# Redesigning a minibinder against a HEPN domain protein

The target is a HEPN domain-containing protein from Alphaproteobacteria, and the binder is a 65-residue minibinder.

Target sequence, possibly one domain of the protein: MTRRGATKAVETGFGEGRLRIARSYLKAARLEVAMSGTGDIGNPAMSQIVNAAIAYADALTARFAGKINRADHAAVVKTMRDALGNRLPAAQASRLRSILDEKDETQYGIRAKSLPEAESLLDKLEKFAEWAEKELEV

Starting binder: DRARNEAILAEIKKLHAQLMSARANGEGTPEELRKLESTTPSLVILLHKSRKALKRRERAQGIPQ

Here is the predicted structure of the unmutated complex.
């Protein structure tokens, strides 16, 4: 069984498009967390945070390897490692993994995520995004 | 501090509502829209930092979070 059929070569401009989308999700997540109160749950912001992280990862793998992850989102970290090698610090791979681990519970679980959980995940995204922006020279 | 955070949040809500209304009605000059679009993210970041500073101060004083 091969483990490599999960990526595809990208067309020109794909990475730039994903970067724009990533920035938009990050902006939306920031606003959602800022405006949330005691009656609100963290799930909408956390979903936006997950989407931003995936789009940043796509921008990076497109830029440095010309590939995108076409498998489920659990494979994004592996695709990032394969594409970036030494460019991917262990701390950033860990942050990305932590963010992606929240996807299933946020989208399909029955427990409402708290605002502190969303704030914590946003902090991880902020650090990952700051690093990603520097690698993309933007 | 807590009152300042509430004031920043109120301004964010006001500016966001203005932007949503302007977009929905096709109103506002490009300059007015750019100002609304650029100011809100900055206030959101300021609020985030101010909230974290308050939580850190309250934790040091033994106030429950």

The target's site is helical, combining nonpolar L31, V33, A34, M35 and L122 with basic K27 and R30 and acidic E119 and D123. Every verdict on binding, like every structure, comes from computation rather than measurement. Each variant makes one replacement in the best binder so far, the incumbent, and is compared with it.

## K55E

What does reversing a charge in the binder's second helix with K55E do?

Prediction: Predicted affinity decreases. K55 forms a salt bridge with target E119, whereas the variant cannot be placed reliably. Glutamate probably turns that attraction into repulsion. The starting design stays.

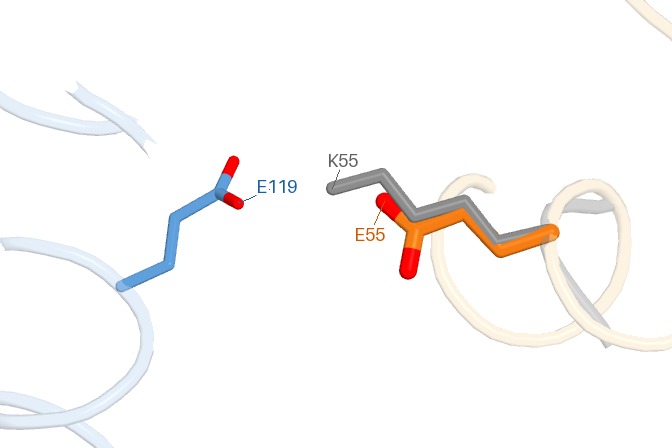
K55E overlaid on the earlier pose, with the old side chain gray, the new one orange and target E119 blue. Throughout, dashed lines are the polar contacts of just the one model drawn; a bond that most other predictions lack is treated as absent in the text.

## R51Q

How does R51Q, one turn earlier, fare?

Prediction: Predicted binding is greatly reduced. Binder R51 donates a hydrogen bond to the backbone of target A34. With glutamine the binding arrangement is uncertain, but a shorter, neutral side chain may be unable to reproduce that bond. R51 stays.

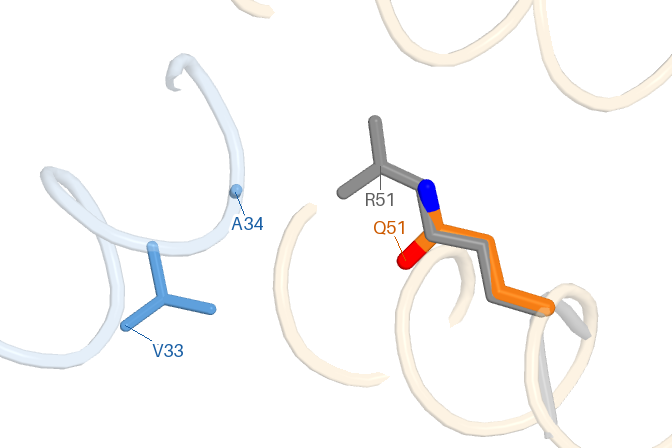
R51Q overlaid on the earlier pose, beside target V33 and A34.

## P41D

What follows from P41D in the second helix?

Prediction: Predicted affinity increases, and this variant becomes the incumbent. Proline rests against target K27; aspartate keeps that contact and adds a salt bridge, while binder E37 also pairs with K27. The gain could come from complementary charge, from removing a proline that strains the helix, or both.

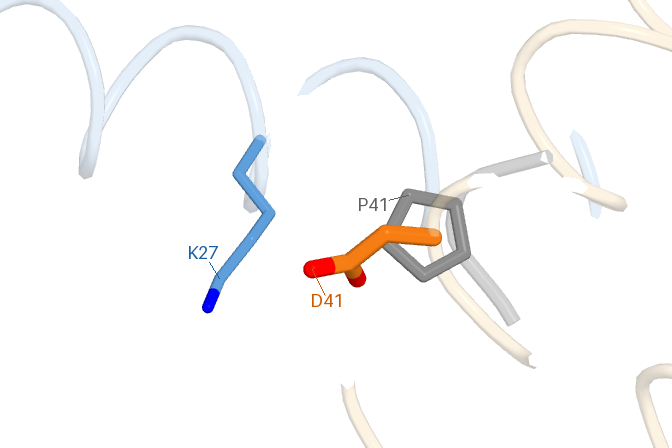
P41D beside target K27.

## D41W

What if D41W puts a large aromatic ring at the same position?

Prediction: The predicted effect is strongly negative. Aspartate's packing and salt bridge with target K27 give way to a complex with no dependable geometry. Tryptophan may be too bulky for this polar spot, and D41 is kept.

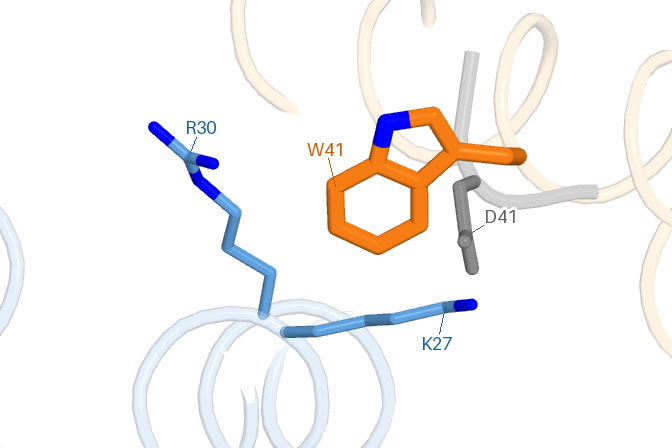
D41W with target K27 and R30.

## T40I

Does the neighbouring replacement T40I matter?

Prediction: Predicted binding is essentially unchanged. Threonine has no lasting target contact, and isoleucine only grazes target L31, apparently burying too little surface to help. Binder E37 loses its salt bridge to target K27 without evident net cost. T40 stays.

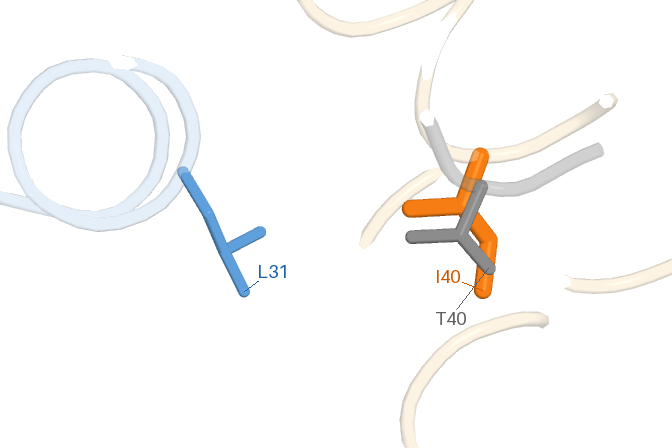
T40I near target L31.

## I12M

How does the first helix respond to I12M?

Prediction: The variant is inferior by the score and is dropped. Isoleucine lightly brushes target L31 and M35, while the longer methionine lies against A34 and M35. Closer contact does not explain the decline, though immobilizing a flexible side chain may carry a cost.

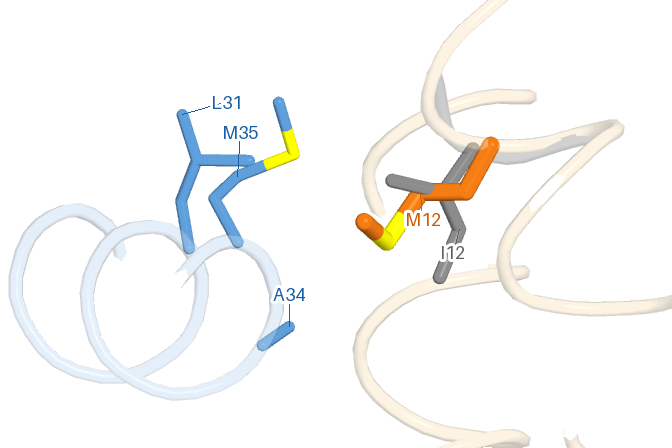
I12M with target L31, A34 and M35.

## S38A

What happens when S38A removes a hydroxyl from the second helix?

Prediction: The replacement is predicted to be tolerated, without a gain. Neither serine nor alanine steadily engages the target, and alanine's usual preference for helices brings no evident benefit. S38 remains.

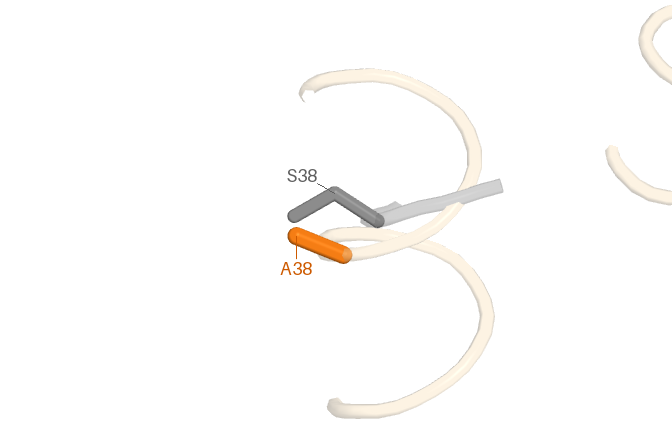
S38A, with no target residue close enough to draw.

## A7G

What is the effect of A7G, early in the first helix?

Prediction: The predicted effect is neutral. Neither residue makes a persistent target contact. Glycine tends to loosen helices, but no penalty shows here. The incumbent keeps A7.

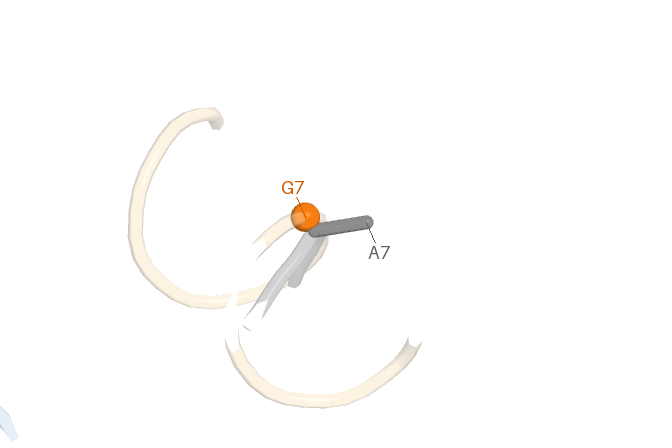
A7G, with no target residue within drawing range.

## D41Q

How does D41Q, exchanging an acid for a neutral amide, compare?

Prediction: Predicted affinity holds about level, and D41 stays. Glutamine still lies against target K27 and trades the salt bridge for a hydrogen bond to its backbone. Negative charge therefore seems optional: aspartate's advantage over proline may reflect a well-fitting polar contact or simply proline's removal.

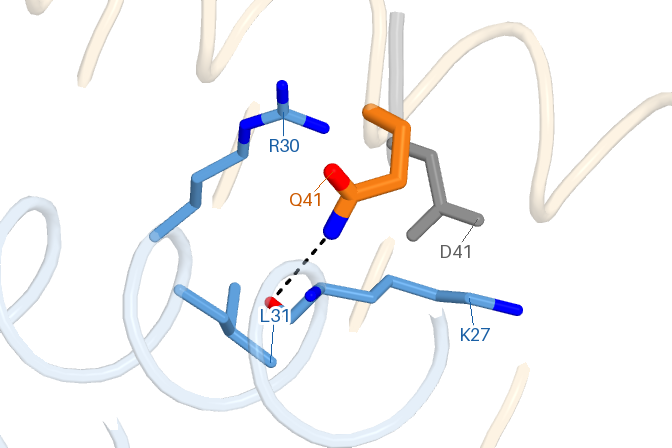
D41Q with target K27, R30 and L31.

## R4I

Does R4I, near the binder's N-terminus, make a difference?

Prediction: The variant is comparable by the score and is not adopted. Neither arginine nor isoleucine holds a target contact, which probably explains why losing this charge matters so little.

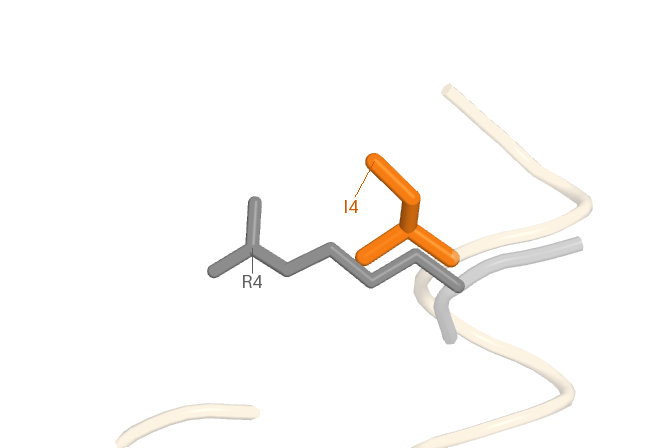
R4I, with no target residue near enough to show.

## R51Y

What comes of placing tyrosine in the second helix with R51Y?

Prediction: This is predicted to be severely damaging, so R51 remains. Arginine's hydrogen bond to the backbone of target A34 has no trustworthy counterpart, since the variant's placement is unresolved. Tyrosine and glutamine can both donate hydrogen bonds, so their shared failure suggests that arginine's reach, geometry or charge matters.

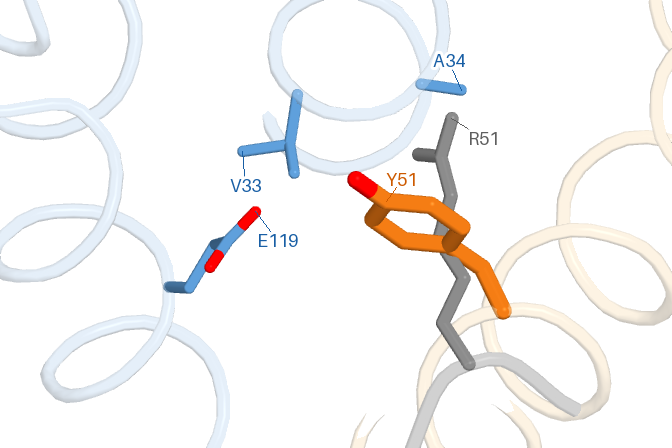
R51Y with target V33, A34 and E119.

## V44E

What if V44E introduces an acid into the second helix?

Prediction: Predicted affinity decreases sharply. Valine nestles against target R30, L31 and A34, while the variant finds no convincing fit. Burying a carboxylate in this largely nonpolar setting probably costs more than nearby R30 could repay. V44 is retained.

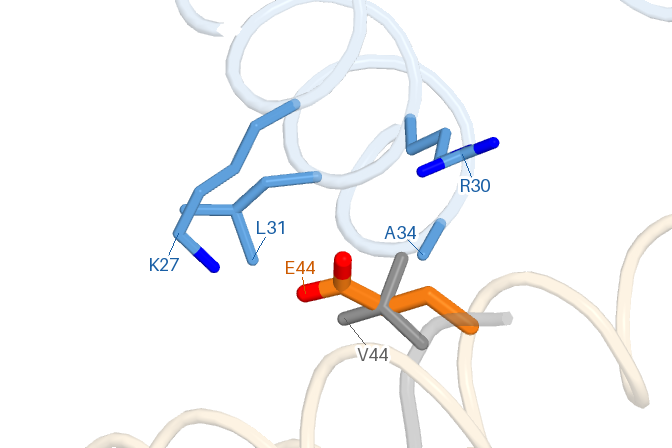
V44E among target K27, R30, L31 and A34.

## E37A

What does trimming a second-helix acid with E37A do?

Prediction: Predicted binding is about unchanged. The salt bridge to target K27 disappears, and alanine makes no steady contact. Meanwhile, binder H48 gains packing against target R30 and V33 and a hydrogen bond to the R30 backbone. The bridge may be dispensable, as T40I also suggests, or these gains may offset it. E37 stays.

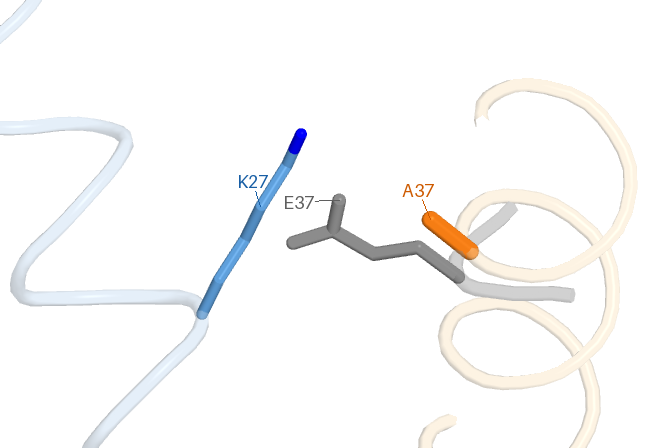
E37A beside target K27.

## K13R

How does K13R, swapping basic residues in the first helix, turn out?

Prediction: It is predicted to be tolerated but offers no advantage, so K13 stays. Lysine leans on target M35, whereas arginine hydrogen-bonds to that residue's backbone. The interactions appear to be of similar worth.

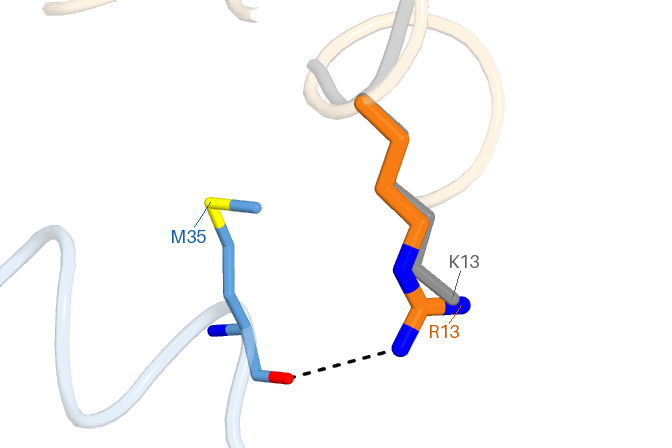
K13R beside target M35.

## L9F

What results from enlarging a nonpolar first-helix residue with L9F?

Prediction: Predicted binding is reduced, and L9 is kept. In the incumbent, leucine only skims target A34 and M35. Phenylalanine presses against M35, and binder E37 gains packing with target K27. These contacts do not account for the loss; the rigid ring may fit less comfortably.

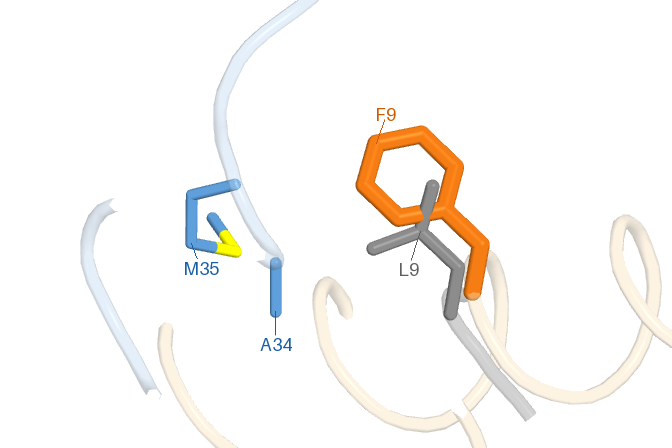
L9F with target A34 and M35.

## H48L

What happens when H48L makes a polar second-helix position aliphatic?

Prediction: Predicted binding is greatly improved, and the variant becomes the incumbent. Histidine contacts target L122 and E126 and hydrogen-bonds to D123. Leucine instead settles against target R30, V33 and A34. It probably extends the nonpolar patch around binder V44, with buried surface outweighing the lost hydrogen bond.

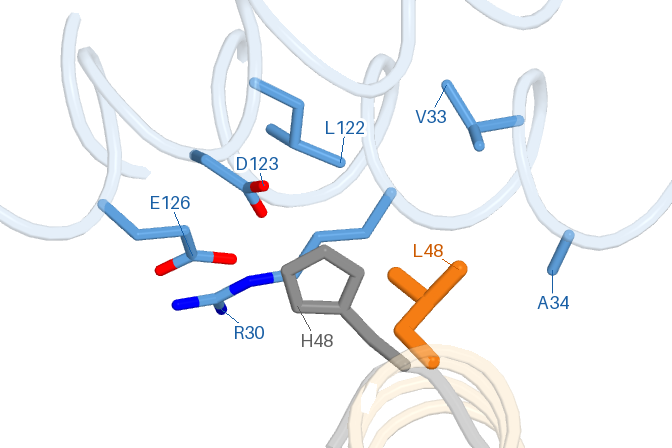
H48L with target R30, V33, A34, L122, D123 and E126.

## The resulting design: P41D+H48L

The best design overall is P41D+H48L. Its predicted binding is much improved over the start, and its interface is modelled with confidence.

Final binder: DRARNEAILAEIKKLHAQLMSARANGEGTPEELRKLESTTDSLVILLLKSRKALKRRERAQGIPQ

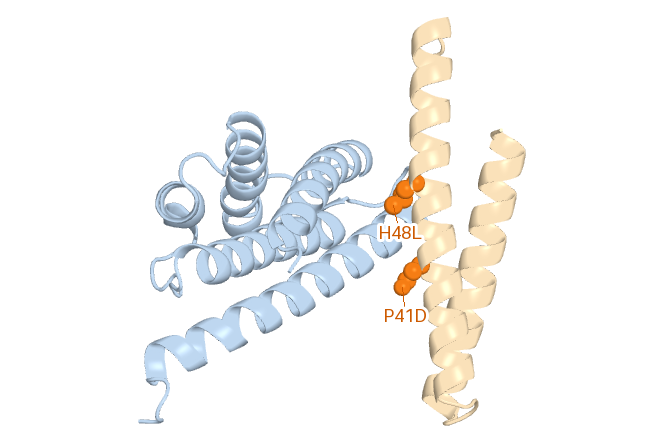
The final complex, with the target pale blue, the binder pale orange and the P41D+H48L side chains as orange spheres.

## What does this target want from a binder?

The predictions favor an aliphatic centre: binder V44 and L48 cover the patch formed by target R30, L31, V33 and A34, with binder I45 also against R30. From the first helix, binder L9 and H16 meet target M35, and H16 also meets L31.

Around this centre, they favor arginine at binder position 51, bonding to the target A34 backbone, and lysine over glutamate at 55, facing target E119. Binder K52 pairs with target D123, though no variant tests it. Position 41 suits a modest polar residue, aspartate or glutamine. In the final model D41 simply rests against target K27, and the seemingly optional binder E37 supplies the salt bridge.

The predictions argue against acids at binder positions 44 and 55, glutamine or tyrosine at 51, proline or tryptophan at 41, phenylalanine at 9 and methionine at 12. Extra contact alone is no assurance of better predicted binding.